Designing a minibinder for a Roadblock/LAMTOR2 domain protein

The target, a Roadblock/LAMTOR2 domain-containing protein from Deinococcales: MDVRDILKDVAQIKGITAAAVVSLEGFVIESTSNGDAAVDLDFLGGVASSSATSAQSLIDAFGKGKMNHMMIEFDEGPVLMSTLGDFMLLTTLESAQDLGRVRFQLKKFLPQLSSALQA

The starting binder: SVEEEKKEIMEELMEVKEELEAQGQSKKFVIGGMQAMVLRKKSEVKNEELREFLRELLKELRAQ

Folding the sequences together gives this model.
Amino acid sequence: MDVRDILKDVAQIKGITAAAVVSLEGFVIESTSNGDAAVDLDFLGGVASSSATSAQSLIDAFGKGKMNHMMIEFDEGPVLMSTLGDFMLLTTLESAQDLGRVRFQLKKFLPQLSSALQA
Amino acid sequence: SVEEEKKEIMEELMEVKEELEAQGQSKKFVIGGMQAMVLRKKSEVKNEELREFLRELLKELRAQ
Repeated sequence: MDVRDILKDVAQIKGITAAAVVSLEGFVIESTSNGDAAVDLDFLGGVASSSATSAQSLIDAFGKGKMNHMMIEFDEGPVLMSTLGDFMLLTTLESAQDLGRVRFQLKKFLPQLSSALQA
Repeated sequence: SVEEEKKEIMEELMEVKEELEAQGQSKKFVIGGMQAMVLRKKSEVKNEELREFLRELLKELRAQ
């Protein structure tokens, strides 16, 4: 399966409003949304890349290795960023209450995305 | 035809390269943008010969 097909399946997880795969340079590889949310994922890709770089700098100050996940909670639900080697999976959620379940359901997709990105 | 599509893919790839180089971007950033274009195209294409062509392009880009 290619990145686009896997991402469509990710977006079908209940509670996800949008999903994107972004390179560390900020290039959006693929994006999709579930529902009528009009999110500019291209613009978000550049911001996500910068945010991940800053988060990694903080982690480096603690000497604790590499970022695996980053969650930012805001008024209209959280964004979850998950590292995939030289890429990231971004998901936007309806509610922070969905975070635990969404993270559990994402576990099977992260290896699939990593494999498709290396193919 | 497959050969026409390969040519079109290469033209698009070179346009991405030239545009990013004209912006003064680093070699790593330019290769990143080219890789992104090829990955997007691979998700769109069904013909197996074209898909193999795109895999070889990715391999070459990653070797740099």

The site includes the target's stretch from Ser23 to Glu30, with Asp2 and Arg4 near its N-terminus, Asp86 and Phe87, and the C-terminal Ala116 to Ala119. The binder faces it mainly with its second and third helices. All structures and binding effects here are computed, not measured, and may be mistaken.

Swaps are always in the binder, and the residues they contact are the target's. Each mutant is compared with the parent, the best design so far.

1. Arg40 lies against Ile29 and hydrogen-bonds to the Val28 backbone, while Arg62 bonds to the Leu117 and Gln118 backbones. What follows from swapping arginine 40 to lysine and arginine 62 to glutamine? Prediction: The mutant is a comparable predicted binder, and the parent stays. Lys40 loses the Val28 bond and sits near the like-charged Arg4. Gln62 bonds to the Leu117 and Ala119 backbones, and the binder's Leu58 and Lys59 settle against Ala119, perhaps compensating.

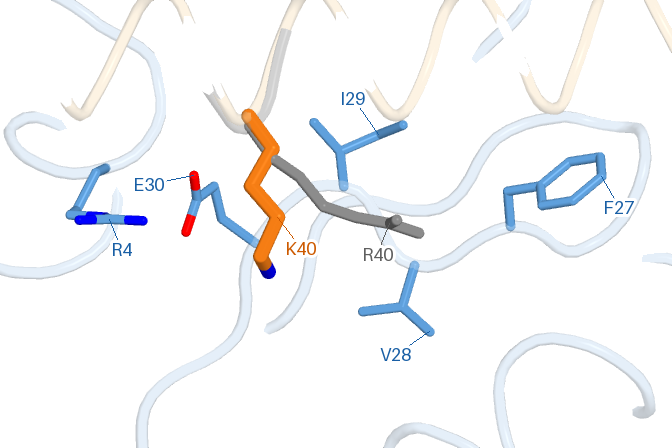
Arginine 40 to lysine near target Arg4, Val28 and Ile29, with the old side chain gray, the new one orange and target residues blue. These views use one predicted model apiece and draw its polar contacts as dashes; the text counts only contacts that most of the models share.

2. Phe29 rests on Glu25 and Phe27, Ala36 on Phe27, and Arg62 on Gln118. How do phenylalanine 29 to glutamine, alanine 36 to leucine and arginine 62 to leucine fare together? Prediction: This is a far poorer predicted binder, with no reliable placement on the target. Removing an aromatic neighbor of Phe27 while crowding that ring with leucine may be responsible.

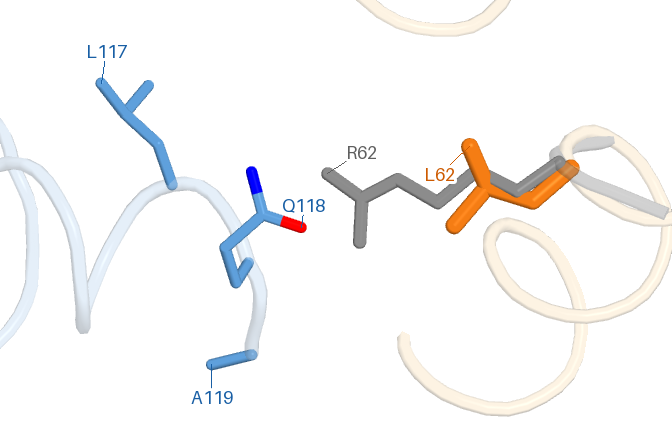
Arginine 62 to leucine, overlaid on the parent's pose, beside target Leu117, Gln118 and Ala119.

3. Lys42 forms a salt bridge with Asp2, and Glu44 with Arg4. What happens with lysine 42 to tyrosine and glutamate 44 to lysine? Prediction: A poorer predicted binder results, and its position is uncertain. Tyrosine lacks the charge to pair with Asp2, and lysine would be expected to repel Arg4.

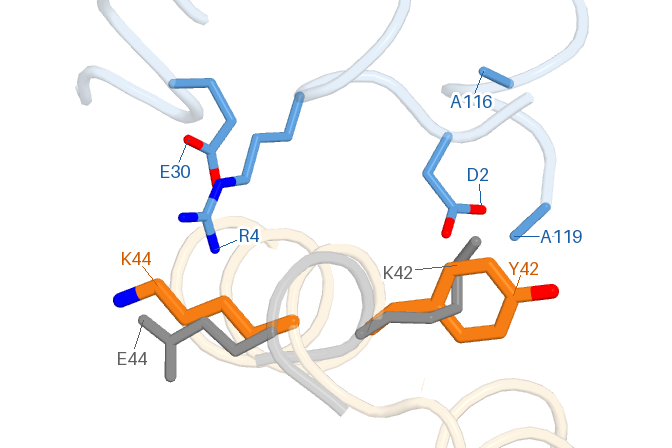
Lysine 42 to tyrosine and glutamate 44 to lysine near target Asp2 and Arg4.

4. Ala36 meets Phe27, Ser43 touches Arg4, and Arg51 in the third helix pairs with Asp2. What comes of alanine 36 to proline, serine 43 to asparagine and arginine 51 to methionine? Prediction: The mutant is a much poorer predicted binder, with no dependable docking. Proline may distort the second helix, and methionine cannot form a salt bridge.

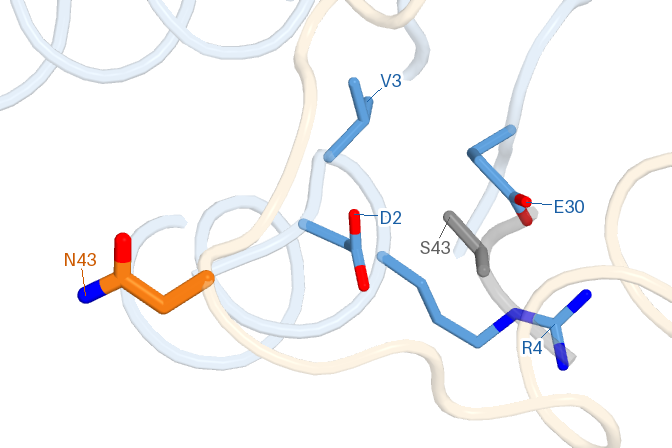
Serine 43 to asparagine, overlaid on the parent's pose, near target Asp2 and Arg4.

5. Lys28 only grazes Glu25, while Phe29 leans on Glu25 and Phe27. What do lysine 28 to phenylalanine and phenylalanine 29 to tryptophan do? Prediction: They give a far poorer predicted binder whose placement is unresolved. Tryptophan may fit this loop badly, and a positive charge near Glu25 is gone too.

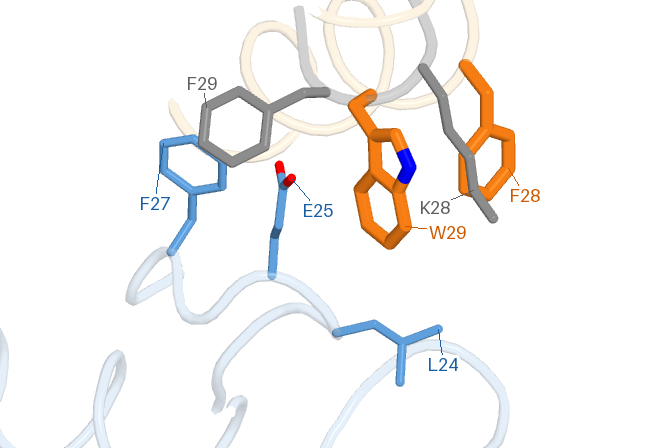
Lysine 28 to phenylalanine and phenylalanine 29 to tryptophan beside target Glu25 and Phe27.

6. Leu39 nestles against Ile29 and Phe87, Lys42 pairs with Asp2, and Leu58 brushes Ala119. How does the binder respond to leucine 39 to isoleucine, lysine 42 to methionine and leucine 58 to methionine? Prediction: It becomes a much poorer predicted binder, without a trustworthy arrangement. Isoleucine branches closer to the backbone and may suit the hydrophobic patch less well, while Met42 offers Asp2 no charge.

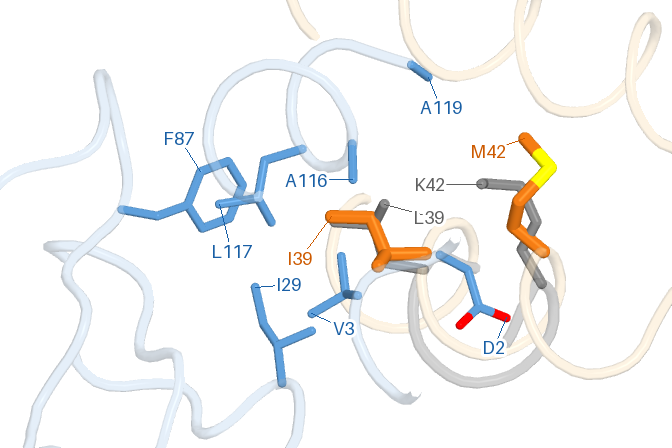
Leucine 39 to isoleucine and lysine 42 to methionine near target Asp2, Ile29 and Phe87.

7. Gly32 hardly reaches Phe27, and Ser43 rests against Arg4. What is the effect of glycine 32 to alanine with serine 43 to threonine? Prediction: The mutant is about as good a predicted binder as the parent, which is kept. Ala32 contacts Glu25 and Phe27, and Thr43 still meets Arg4. The bridge from Lys42 to Asp2 disappears, possibly canceling the added packing.

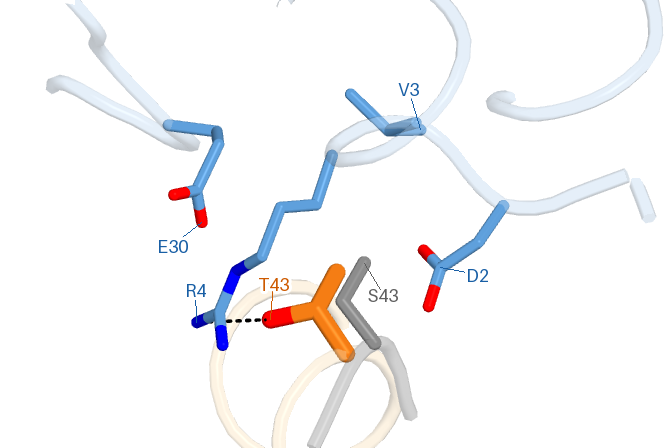
Serine 43 to threonine near target Asp2 and Arg4.

8. Ala36 sits against Phe27, and Glu44 pairs with Arg4. Where do alanine 36 to arginine and glutamate 44 to leucine lead? Prediction: The result is a far poorer predicted binder that finds no convincing position. Arginine may be too large for alanine's space, and leucine leaves Arg4 without this acidic partner.

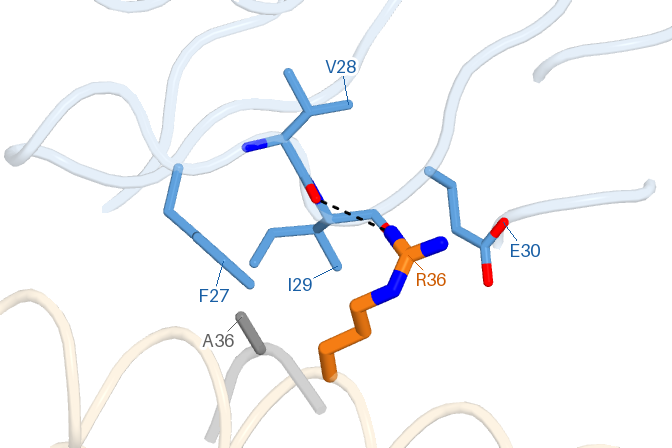
Alanine 36 to arginine beside target Phe27, Val28 and Ile29.

9. In the second helix, Gly32 skims Phe27 and Gln35 skims Phe87. What follows from glycine 32 to serine and glutamine 35 to arginine? Prediction: This mutant is a far better predicted binder and becomes the parent. Ser32 hydrogen-bonds to Ser23 and Glu25 and fits against Glu25 and Phe27. Arg35 lies along Phe87 and forms a salt bridge with Asp86, although Arg62 loses its bond to Leu117. A small hydroxyl and a long cationic side chain seem to suit these spots, but their separate contributions are unknown.

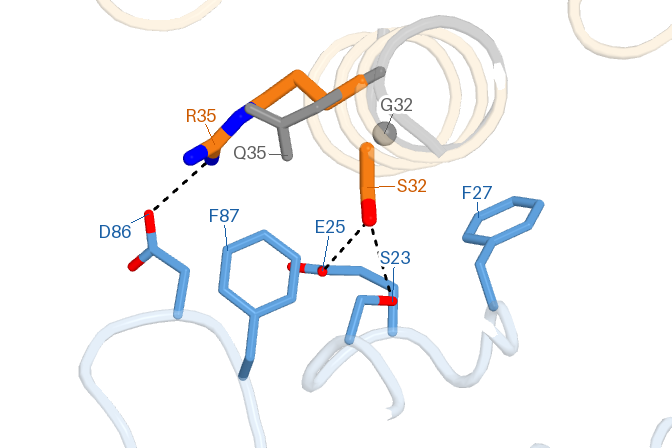
Glycine 32 to serine and glutamine 35 to arginine with target Ser23, Glu25, Phe27, Asp86 and Phe87.

10. Phe29 covers Glu25 and Phe27, Gly33 just reaches Phe27, and Arg51 pairs with Asp2. How do phenylalanine 29 to valine, glycine 33 to tyrosine and arginine 51 to histidine fare? Prediction: They make a much poorer predicted binder. Val29 loses Glu25, and His51 offers Asp2 a hydrogen bond in place of a salt bridge. Tyr33 meets Phe27, but the binder's Leu20 and Ala36 no longer do, suggesting that tyrosine displaces existing packing.

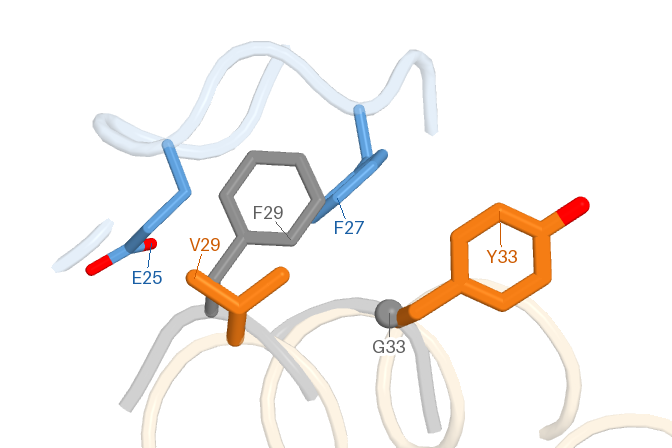
Phenylalanine 29 to valine and glycine 33 to tyrosine beside target Glu25 and Phe27.

11. Ser32 bonds to Ser23 and Glu25, Glu44 pairs with Arg4, and Leu58 grazes Ala119. What happens with serine 32 to proline, glutamate 44 to aspartate and leucine 58 to isoleucine? Prediction: A far poorer predicted binder emerges. Asp44 keeps the salt bridge, and Ile58 only brushes the target's tail. Pro32 still touches Glu25 and Phe27 but loses serine's hydrogen bonds and may strain the helix, making it the likeliest cause.

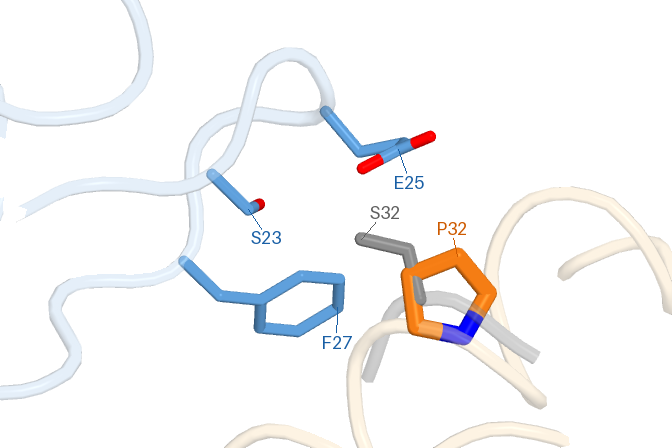
Serine 32 to proline near target Ser23, Glu25 and Phe27.

12. Phe29 contacts Glu25 and Phe27, Lys42 pairs with Asp2, and Arg55 scarcely meets Ala119. What comes of phenylalanine 29 to leucine, lysine 42 to arginine and arginine 55 to isoleucine? Prediction: The mutant is a much poorer predicted binder. Arg42 keeps the bridge and adds a bond to the Ala116 backbone, and Ile55 remains peripheral. Leu29, like valine earlier, touches only Phe27, so losing the broad ring may be costly.

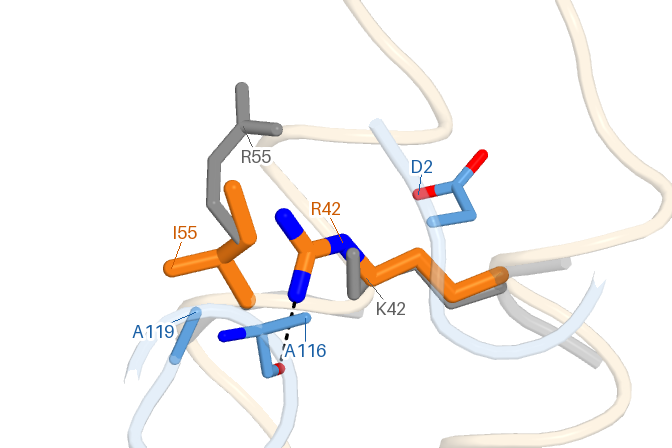
Lysine 42 to arginine and arginine 55 to isoleucine near target Asp2, Ala116 and Ala119.

13. Gly33 lies at the edge of Phe27, and Ser43 touches Arg4. What do glycine 33 to tyrosine and serine 43 to glutamate do together? Prediction: They yield a far poorer predicted binder, with its docking in doubt. Tyrosine may again crowd Phe27. Glutamate could pair with Arg4, but the acidic Asp2 and Glu30 are also nearby.

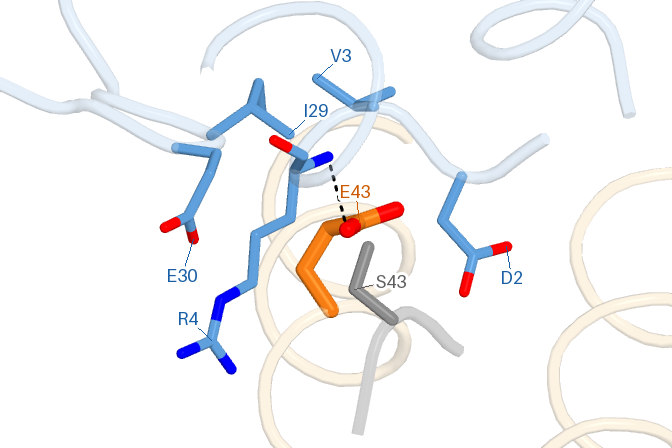
Serine 43 to glutamate near target Asp2, Arg4 and Glu30.

14. Phe29 rests on Glu25 and Phe27, Leu39 on Ile29, Phe87 and Leu117, and Lys42 pairs with Asp2. Where do phenylalanine 29 to methionine, leucine 39 to phenylalanine and lysine 42 to isoleucine lead? Prediction: This is a much poorer predicted binder, and no placement is credible. Phe39 may overfill the hydrophobic patch, while the other swaps remove a ring and a charge.

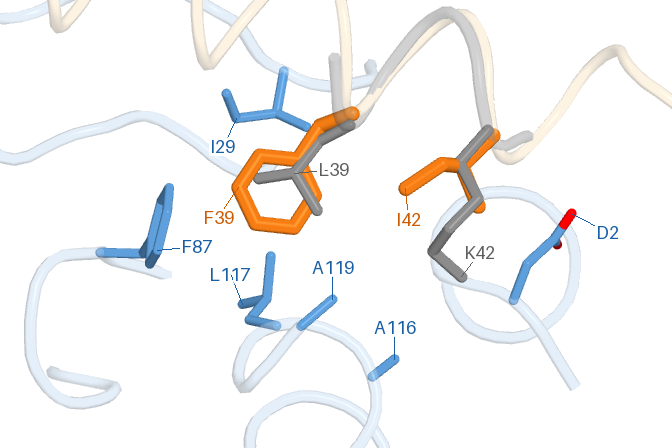
Leucine 39 to phenylalanine and lysine 42 to isoleucine near target Asp2, Ile29, Phe87 and Leu117.

15. Glu44 pairs with Arg4, Leu58 brushes Ala119, and Arg62 bonds to the Gln118 backbone. What is the effect of glutamate 44 to aspartate, leucine 58 to asparagine and arginine 62 to lysine? Prediction: The mutant is a better predicted binder and takes over as parent. Asp44 retains the bridge, Asn58 bonds to the Leu117 backbone, and Lys62 to those of Gln118 and Ala119. The binder's Lys28 also settles against Glu25. Hydrogen-bond donors plausibly suit the tail's exposed backbone, though no swap is tested alone.

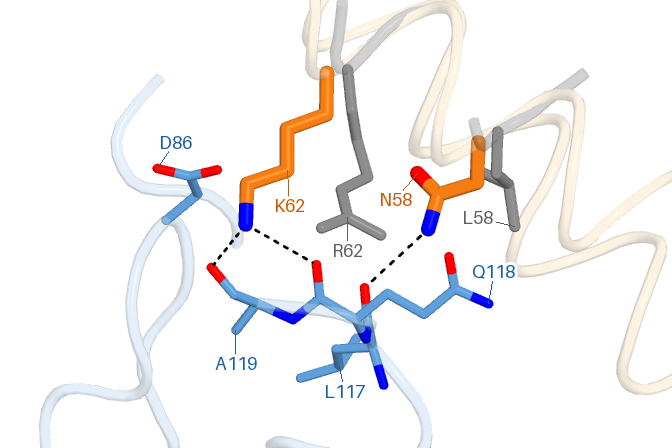
Leucine 58 to asparagine and arginine 62 to lysine beside target Leu117, Gln118 and Ala119.

16. Lys28 forms a salt bridge with Glu25, Phe29 meets Glu25 and Phe27, and Arg40 engages Val28 and Ile29. How do lysine 28 to aspartate, phenylalanine 29 to leucine and arginine 40 to histidine fare? Prediction: The outcome is a far poorer predicted binder with no settled position. Aspartate probably repels Glu25, leucine again removes the ring, and histidine may be too short to reach the Val28 backbone.

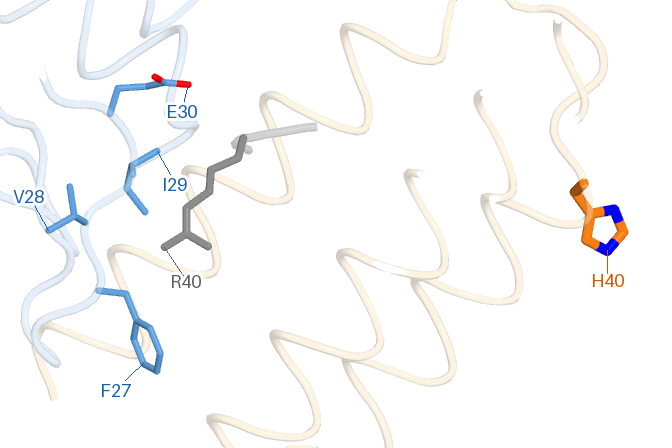
Arginine 40 to histidine, overlaid on the parent's pose, near target Val28 and Ile29.

The best design is mutant 15, a far better predicted binder than the start, with a confidently modelled interface. It carries Ser32, Arg35, Asp44, Asn58 and Lys62: SVEEEKKEIMEELMEVKEELEAQGQSKKFVISGMRAMVLRKKSDVKNEELREFLRELNKELKAQ

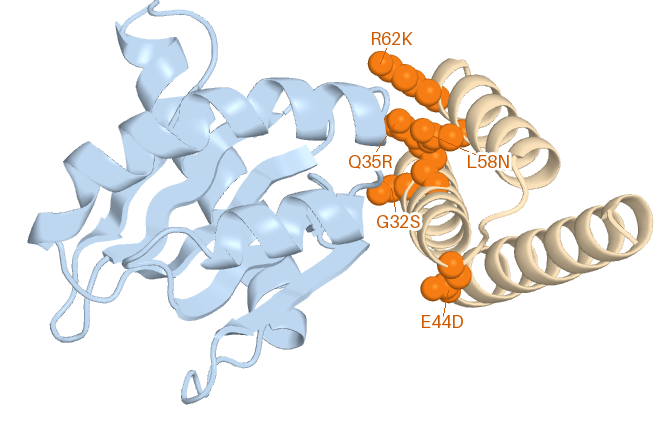
The final complex, with the target pale blue, the binder pale orange and side chains that differ from the start as orange spheres.

What does this target want? The predictions favor a close fit around its Phe27, with phenylalanine at binder position 29, a small hydrogen-bonding serine at 32, and little bulk at 33 and 36. They favor leucine at 39 against the target's Ile29, Phe87 and Leu117, with Arg40 reaching the Val28 backbone. Charges are best matched: binder Lys28 to target Glu25, Arg35 to Asp86, Lys42 and Arg51 to Asp2, and an acid at 44, beside a small residue at 43, to Arg4. Hydrogen-bond donors at 58 and 62 suit the target's C-terminal backbone.

The predictions disfavor replacing the binder's Phe29 or Leu39, putting proline in the second helix, crowding the target's Phe27, and removing or reversing paired charges. Because every mutant combines swaps, these preferences for individual positions remain inferences.